Client: An arginine on a loop of my target, the bacterial RNA-binding protein KhpA, faces a cluster of acidic side chains on my antibody Fv.

The target sequence is: MSDDVVEGVADELDDDEAPAPTAEDVLAYLVESLVDDPDSVEIDSVEGRRGVSLEVRVAAGDMGRVIGRRGRMANAIRTVVRAAAVKDGVATDVDFVD

The starting Fv is: VH: QVQLQESGPGLVKPSETLSLTCTVSGFSVSNQHWHWVRQAPGKGLEWLGVIDYEGDPTYNTPFTSRLTISVDTSKNQFSLKLSSVTAADTAVYYCARMRMDYFAHWGQGTLVTVSS VL: EIVLTQSPDFQSVTPKEKVTITCRASQSVGSDLHWYQQKPDQSPKLLIKHASTLQSGIPSRFSGSGSGTDFTLTINSLEAEDAATYYCQQGDYLLSTFGQGTKLEIK

Backbone model:
């Protein structure tokens, strides 16, 4: 069997498992550390054929902070989470949703 | 549910100041990124500027000398003022909320006509 | 400034046909290219974010692809309700820009 790491997101994952657990844990840590209301943080993983979409919800008063000036905080978070997703063997995308 | 609604005069005389307000409903105006976008009749969308979550504005280059965006937290509103208008400023004006780098929420738009 | 150039400017199309609209950026925007639909007298509506991610509630006949400078919006079985103007947008607060628009009319 070929090395699954070389094939990237071609890995076969169980649909019942968290599809990007390292990426999700890193994302939760970063967002919860940035917001005023960490108890309101919600992260949903959605599997797709192109990888895993991580959808983050925060309290309305925290949205500006997690995005940051010129979107720079959100882009930094996306970069770190993509690096963490290497351990999960999948491509990820992070979006901050309402 | 989040709603954005533009309001202000629909007619402005040349050389005067166009002034619009966006009223935010369903959540606080604070700690968000608020944008203005306009569309001249029959033309495309043009980004005007943003006021960021800390209240610091950034304007598209052609507008830096004429545009002011501000927030009024007591009224849950943010505003646009565009000075020294001409007929070229006739457009539908939209307020919008950006998430990361895309506009997920838009007001319904208000037409402002610049005419004598 | 990143200039977005759409093609075509206008297209009259037959229902049930496939439509392809392109957007070319003057410099790379990675995957940070978004698509909007605007019907007459309405606000723009987000269709696709980050090149290929379909916004919740948008029909699956819409899809997006591309990265870097060349992007495509595809409508796979055109419906009468898809008559609208379509815009691409690149996401940068300081220099957020839109393509000039592509108007679709349906026979």
């Amino acid at each position: 069997m070929s090395d699954d790491v070389v094939e990237g997101v071609a890995d076969e994952l169980d649909d019942d498992e968290a599809p990007a657990p390292t990426a999700e844990d890193v994302l939760a840590y970063l967002v919860e550390s940035l917001v005023d209301d960490p108890d309101s943080v919600e992260i949903d993983s959605v599997e797709g054929r192109r990888g895993v979409s991580l959808e983050v919800r925060v309290a309305a008063g925290d949205m500006g902070r997690v995005i940051g000036r010129r979107g720079r905080m959100a882009n930094a978070i996306r970069t770190v989470v993509r690096a963490a997703a290497v351990k999960d063997g999948v491509a990820t995308d992070v979006d901050f949703v309402d | 549910q989040v709603q954005l609604q533009e309001s202000g005069p629909g007619l402005v005389k040349p050389s005067e100041t166009l002034s619009l307000t966006c009223t935010v409903s369903g959540f606080s105006v604070s700690n968000q990124h608020w944008h203005w976008v306009r569309q001249a009749p029959g033309k495309g969308l043009e980004w005007l500027g943003v006021i960021d979550y800390e209240g610091d504005p950034t304007y598209n280059t052609p507008f830096t000398s004429r545009l002011t965006i501000s927030v009024d937290t007591s009224k849950n509103q943010f505003s646009l003022k565009l000075s020294s208008v001409t007929a070229a400023d006739t457009a539908v004006y939209y307020c919008a909320r950006m998430r990361m780098d895309y506009f997920a929420h838009w007001g319904q738009g208000t037409l402002v006509t610049v005419s004598s | 400034e990143i200039v977005l150039t759409q093609s075509p400017d206008f297209q009259s199309v037959t229902p049930k046909e496939k439509v392809t609209i392109t957007c070319r950026a003057s410099q790379s925007v990675g995957s940070d290219l978004h698509w909007y639909q605007q019907k007459p007298d309405q606000s723009p509506k987000l269709l696709i974010k980050h090149a290929s991610t379909l916004q919740s509630g948008i029909p699956s006949r819409f899809s997006g692809s591309g990265s870097g400078t060349d992007f495509t919006l595809t409508i796979n079985s055109l419906e009468a309700e898809d008559a609208a103007t379509y815009y691409c947008q690149q996401g940068d607060y300081l220099l957020s820009t839109f393509g000039q628009g592509t108007k679709l009319e349906i026979k």

Consultant: That is target R69, numbering sequentially along each chain, and it forms salt bridges with VH D52, E54 and D56. Nearby, VH CDR-H1 lies against a glycine-rich target helix, while VH CDR-H3 reaches the target strand carrying D95 and F96. Every structure and binding outcome we discuss is a computational prediction, not a measurement. Each mutant is compared with the reference, the best design so far.

Client: Is VH Y102A something I'd regret ordering?

Consultant: Probably; predicted binding gets far worse. This CDR-H3 tyrosine rests against target D95 and hydrogen-bonds to it. Alanine has neither the ring nor the hydroxyl, which plausibly explains why the mutant has no reliable placement on the target.

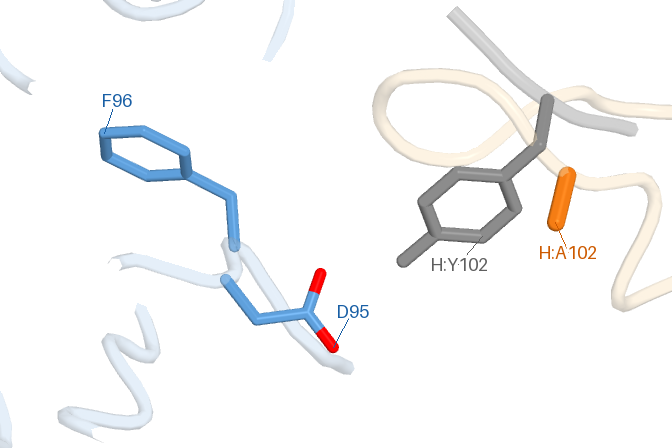
VH Y102A near target D95 and F96, with the old side chain gray, the new one orange and target residues blue. Only one of the repeated predictions is pictured each time, with dashes for its possible hydrogen bonds; the description keeps to bonds found in a majority of the models.

Client: What happens to binding in the VH F27L mutant?

Consultant: It is predicted to go up. In CDR-H1, phenylalanine sits against target A60 on the helix, whereas leucine only grazes it. Less contact doesn't explain a gain, though a smaller hydrophobic residue may let the loop settle better. VH F27L joins the reference.

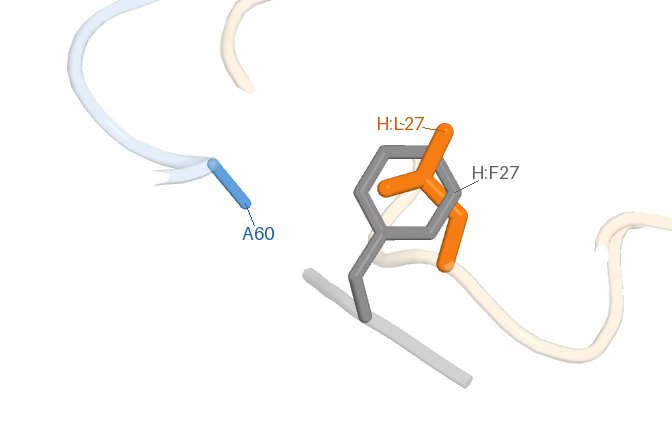
VH F27L beside target A60.

Client: Is VH Q32R/M100A with VL G91S a poorer binder than the reference?

Consultant: Yes, far poorer in the prediction. In the reference, VH Q32 hydrogen-bonds to the backbone of target A60 and touches M63, while VH M100 spans target A74, R78 and F96. VL G91 makes no consistent contact. Alanine could leave a gap between helix and strand, but the mutant's pose is uncertain, and the substitutions can't be judged separately.

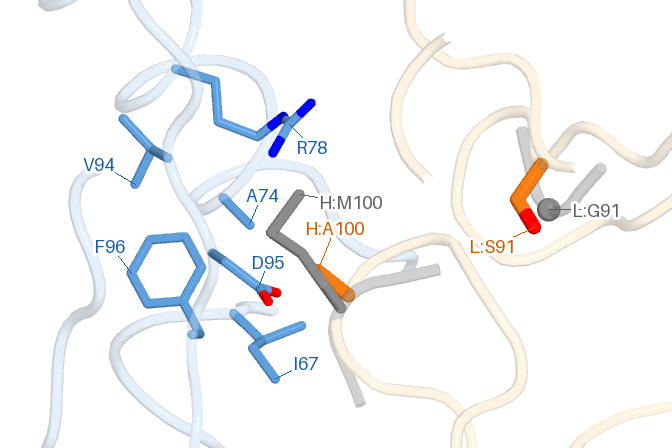
VH M100A and VL G91S, with target residues including A74, R78 and F96.

Client: Can I order VL L95F without worrying about losing binding?

Consultant: No, binding is expected to drop sharply. This CDR-L3 leucine has no lasting contact with the target, and the mutant yields no dependable complex, so contacts don't explain it. Perhaps the larger ring disturbs the Fv's own packing.

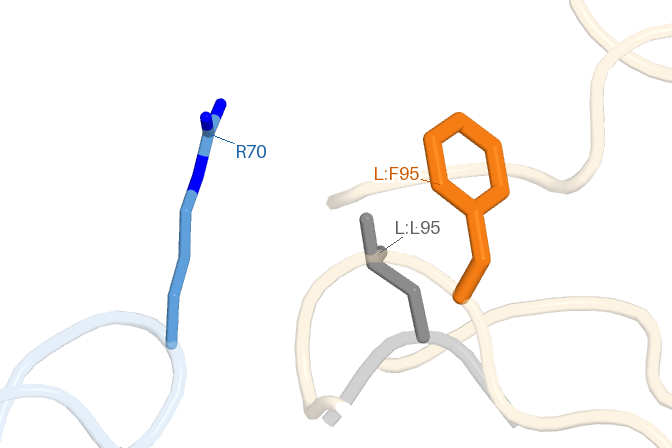
VL L95F, shown with target R70.

Client: Would I regret ordering VH Y102H?

Consultant: Probably; modelled binding is much worse. Histidine is aromatic and can hydrogen-bond, yet no clear binding mode emerges. Taken with the alanine result, this suggests that engaging target D95 depends on tyrosine's longer reach or larger ring.

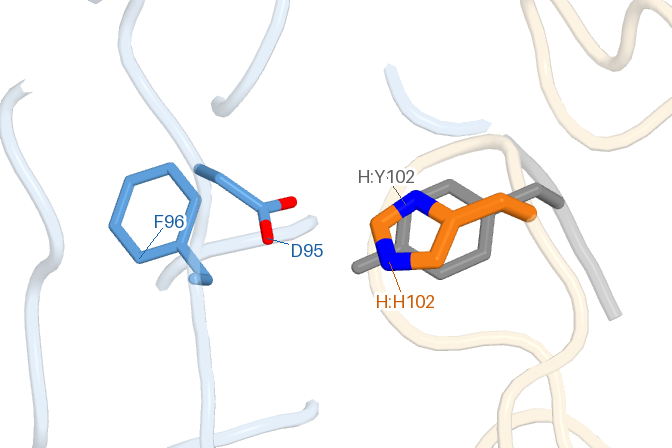
VH Y102H next to target D95 and F96.

Client: What does VH E54Y do to binding?

Consultant: Predicted binding falls steeply. The CDR-H2 glutamate lies along target R69 and forms a salt bridge with it. Tyrosine can stack on arginine in principle, but this mutant can't be placed with confidence, so I infer that the negative charge matters here.

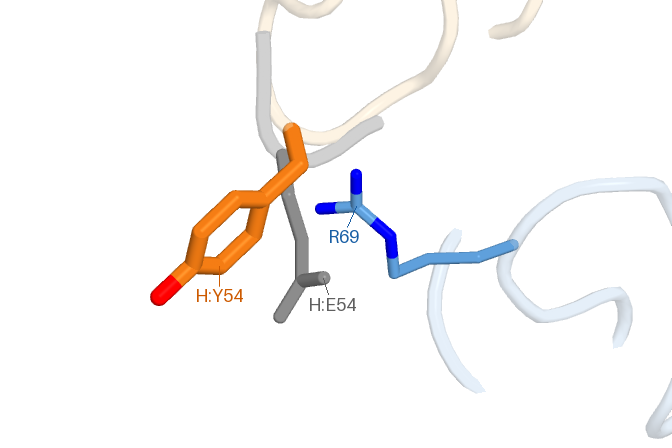
VH E54Y beside target R69.

Client: Does VH R97H bind more poorly than the reference?

Consultant: Yes, far more poorly, as computed. This CDR-H3 arginine pairs with D98, the last residue of the target chain. Histidine is shorter and mostly uncharged at neutral pH, so it probably can't keep that salt bridge, although there is no trustworthy pose to check.

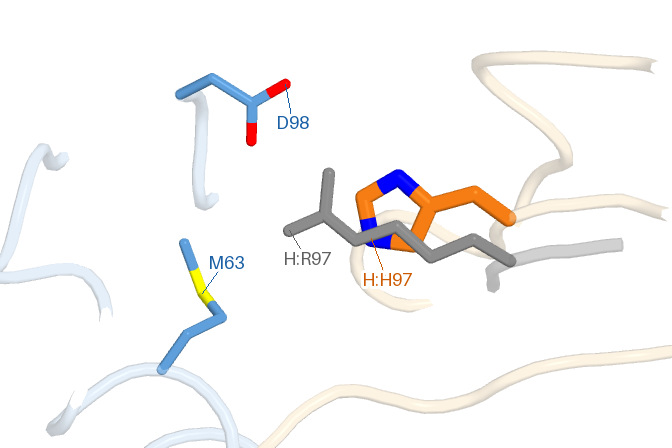
VH R97H with target M63 and D98.

Client: Can I safely order VH D56Y/M100V with VL H50N?

Consultant: No, a large loss of binding is predicted. VH D56 gives up the charge that pairs with target R69, and VH M100 trades its flexible reach for a short, branched side chain. VL H50, in CDR-L2, normally hydrogen-bonds to target D93 and leans on D95. The mutant has no settled pose, and any of these substitutions could be responsible.

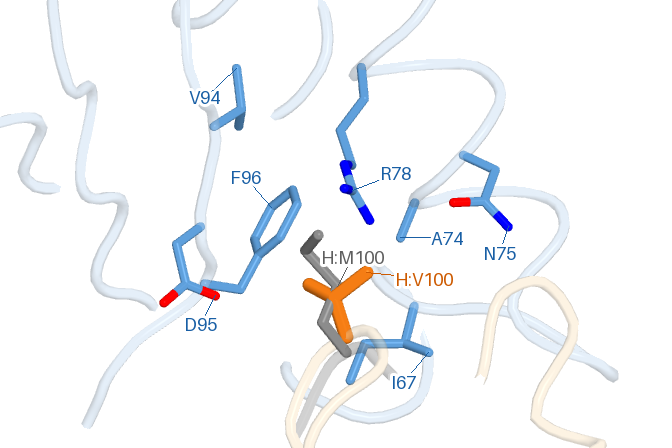
VH M100V among target residues including A74, R78 and F96.

Client: Is VH Q32I/E54Y with VL S52Q an order I'd regret?

Consultant: Probably; computed binding is far weaker. The original residues all make polar contacts: VH Q32 with the target A60 backbone, VH E54 with target R69, and VL S52 with target R50. Where their replacements sit is unclear. VH E54Y does badly enough alone to account for this, so we learn little about the other two.

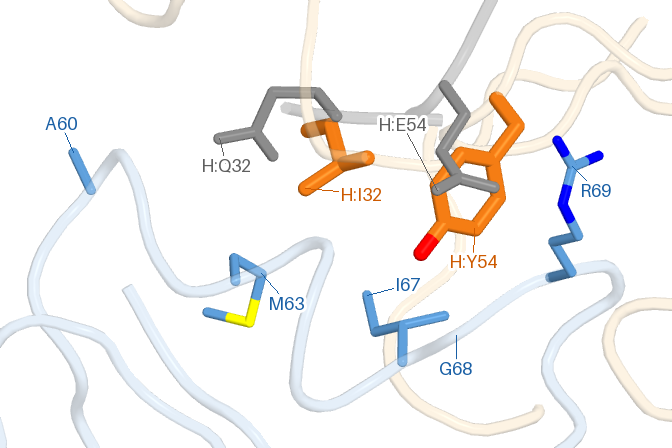
VH Q32I/E54Y, with target residues including A60, M63 and R69.

Client: What happens to binding with VH Y53W?

Consultant: It is expected to go down a long way. This CDR-H2 tyrosine covers target G64, R65, G68 and R69, where the glycines let a flat ring approach the backbone. Tryptophan gives no convincing complex, perhaps because its fused rings don't match that close fit.

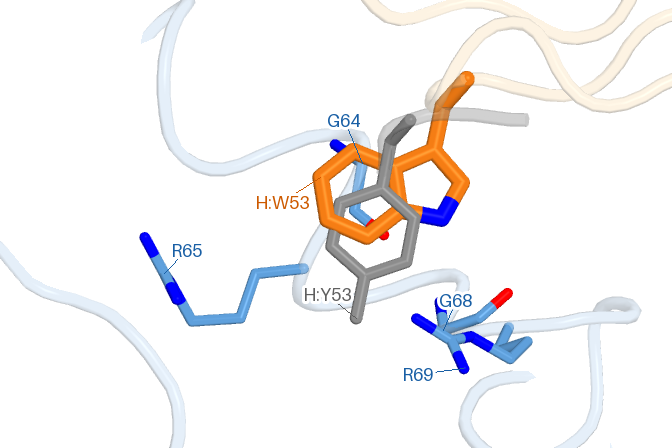
VH Y53W against target G64, R65, G68 and R69.

Client: Is VH N31G/D52S/M100S a poorer binder than the reference?

Consultant: Yes, by a wide predicted margin. VH N31 touches target G61 and shares a backbone hydrogen bond with G64, VH D52 pairs with target R69, and VH M100 lies between the target's helix and strand. Trimming all three may weaken several parts of the interface together, but the mutant's placement is too uncertain to tell.

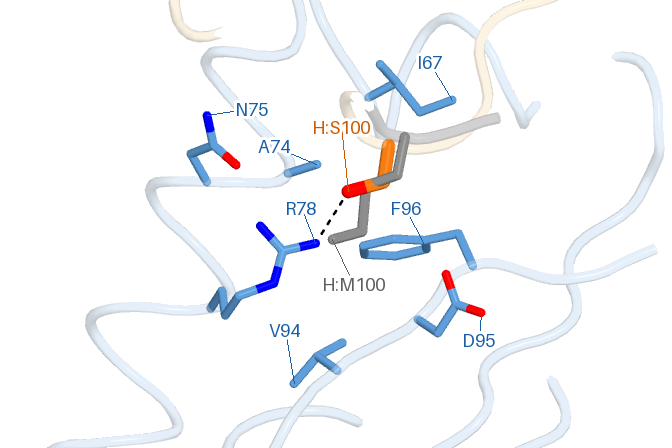
The VH M100S substitution of this mutant, with target residues including A74, R78 and F96.

Client: Can I order VH M100S alone without losing binding?

Consultant: No, modelled binding drops. Serine still touches target F96 but no longer reaches A74 or R78, and elsewhere VL S52 loses its hydrogen bond to target R50. Methionine's long, nonpolar side chain seems to suit this gap. The loss is milder than in the triple mutant, which implies that VH N31G, D52S or both add harm there.

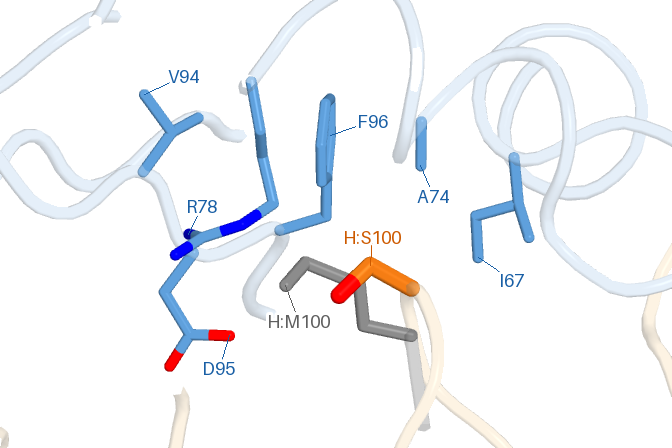
VH M100S alone, with target residues including A74, R78 and F96.

Client: Would I be sorry to order VH Y53E?

Consultant: Probably; predicted binding is far worse. Glutamate might seem a natural partner for target R65 and R69, but it lacks the broad face that tyrosine lays over target G64 and G68, and no reliable pose results. Since tryptophan also fares badly, the size and shape of the ring appear to matter.

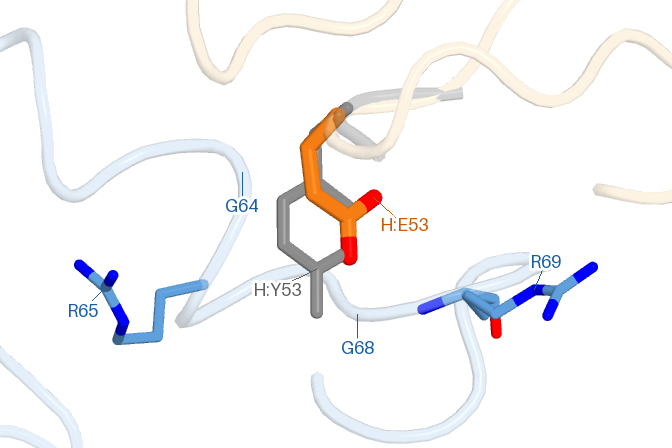
VH Y53E near target G64, R65, G68 and R69.

Client: How does binding respond to VL K49R?

Consultant: It goes down in the prediction. This framework lysine forms a salt bridge with target D95; arginine keeps it and adds another with target E55. Hydrogen bonds also appear from VH R99 to the target F96 backbone and from VL D92 to target N75, while VL H50 loses its packing against target D95. The bulkier arginine may crowd that histidine, but the contacts don't readily explain the drop.

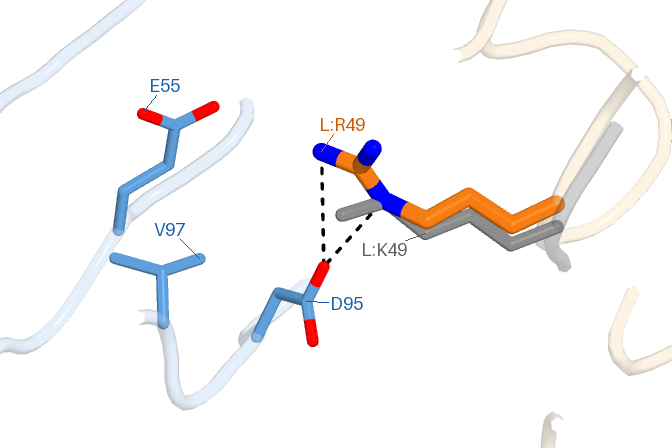
VL K49R with target E55, D95 and V97.

Client: Is VL S52A a poorer binder than the reference?

Consultant: No, it is predicted to be about equivalent. The CDR-L2 serine hydrogen-bonds to target R50, which alanine merely brushes. That bond to a loop arginine seems to be worth little, perhaps because water can replace it. The reference keeps its serine.

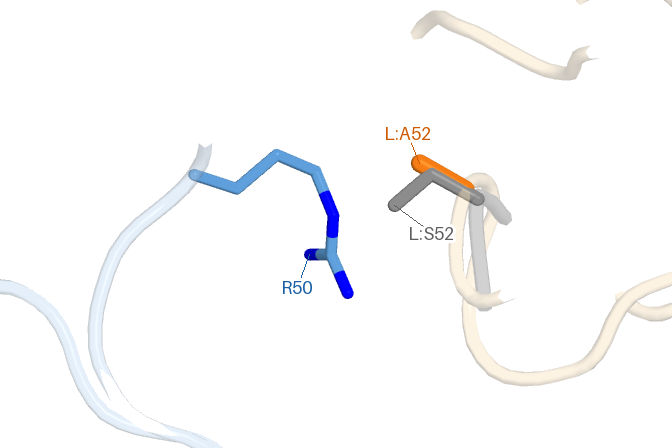
VL S52A beside target R50.

Client: Can I order VH D56S/R99S with VL L94F without worrying about binding?

Consultant: Yes, binding is expected to improve. VH S56 hydrogen-bonds to target R69 in place of a salt bridge. VH S99 gives up arginine's salt bridge with target D98 and its packing against V97, and only skims target I67, F96 and D98. VL F94 rests on target R70, where leucine touches both R70 and G71, and VH N31 gains a hydrogen bond to the target G61 backbone. Smaller side chains may let the VH loops seat better, but no single substitution can take the credit. All three enter the reference.

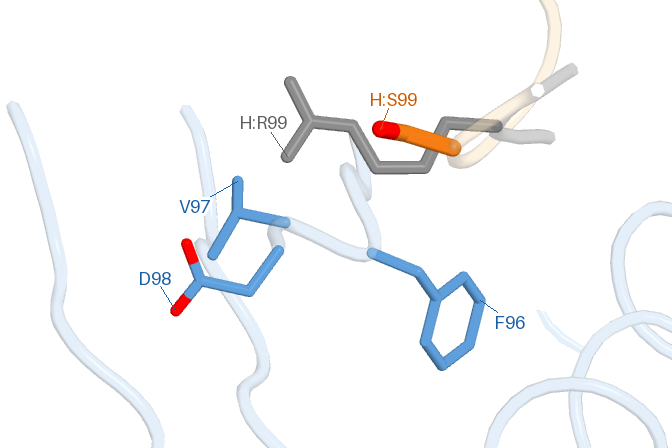
VH R99S near target F96, V97 and D98.

Client: Is VL Y93R something I'd regret ordering?

Consultant: No, it improves predicted binding. The CDR-L3 tyrosine lies against target I67, R70 and G71; with arginine, there is instead a backbone hydrogen bond to target R70. Packing also appears between VH E54 and target R69, VH M100 and target A74, and VL F94 and target I67. Two arginines offer no charge attraction, so the benefit may come from this wider resettling. The substitution is carried forward.

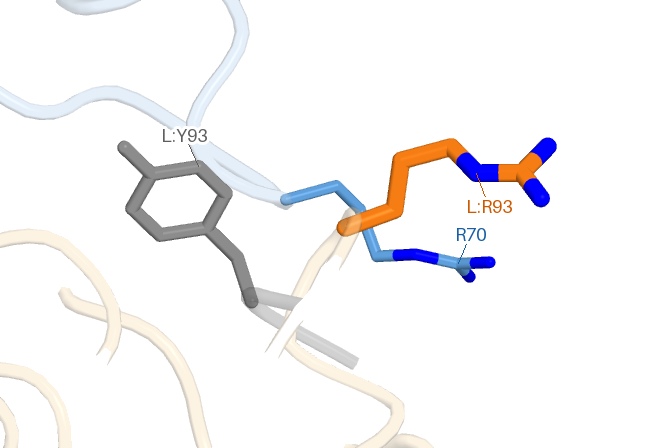
VL Y93R beside target R70, with the old binder laid onto the new pose.

Client: Which design ranks highest overall?

Consultant: The one carrying VH F27L/D56S/R99S and VL Y93R/L94F. Its predicted binding is far better than that of the starting Fv, and its interface is modelled with confidence.

Its sequence is: VH: QVQLQESGPGLVKPSETLSLTCTVSGLSVSNQHWHWVRQAPGKGLEWLGVIDYEGSPTYNTPFTSRLTISVDTSKNQFSLKLSSVTAADTAVYYCARMSMDYFAHWGQGTLVTVSS VL: EIVLTQSPDFQSVTPKEKVTITCRASQSVGSDLHWYQQKPDQSPKLLIKHASTLQSGIPSRFSGSGSGTDFTLTINSLEAEDAATYYCQQGDRFLSTFGQGTKLEIK

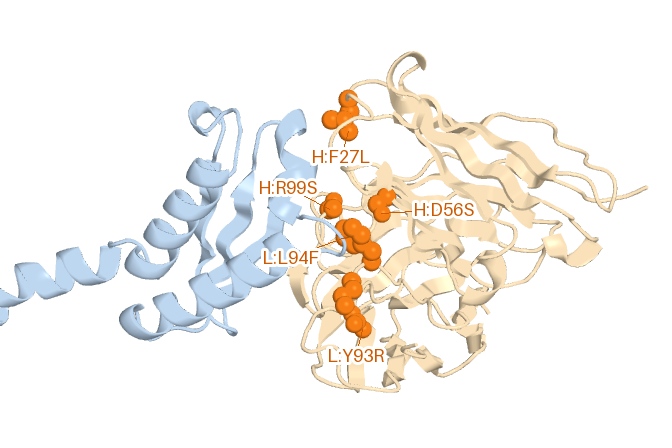
The whole final complex, with the target pale blue, the binder pale orange and the side chains that differ from the start as orange spheres.

Client: So what does this target want from a binder?

Consultant: The predictions favor tyrosine at VH 53 over the target's glycines, glutamate at VH 54 against target R69, a long hydrophobic side chain at VH 100 between helix and strand, and tyrosine at VH 102 on target D95. They also prefer lysine to arginine at VL 49, and arginine to histidine at VH 97, although the latter position's salt bridge is absent from the top design. In that model, VH N31, Q32 and H33 hydrogen-bond to the target helix backbone and VL D32 pairs with target R78, but no mutant tests these individually.

Around that core, the predictions favor leucine at VH 27, arginine at VL 93 and, as a set, serines at VH 56 and 99 with phenylalanine at VL 94. VL 52 tolerates alanine. They argue against replacing the core tyrosines, even with the other aromatics tried, swapping VH E54 for tyrosine, shortening VH M100, or putting phenylalanine at VL 95. Extra salt bridges are no guarantee of better predicted binding; how the side chains fit appears to count for more.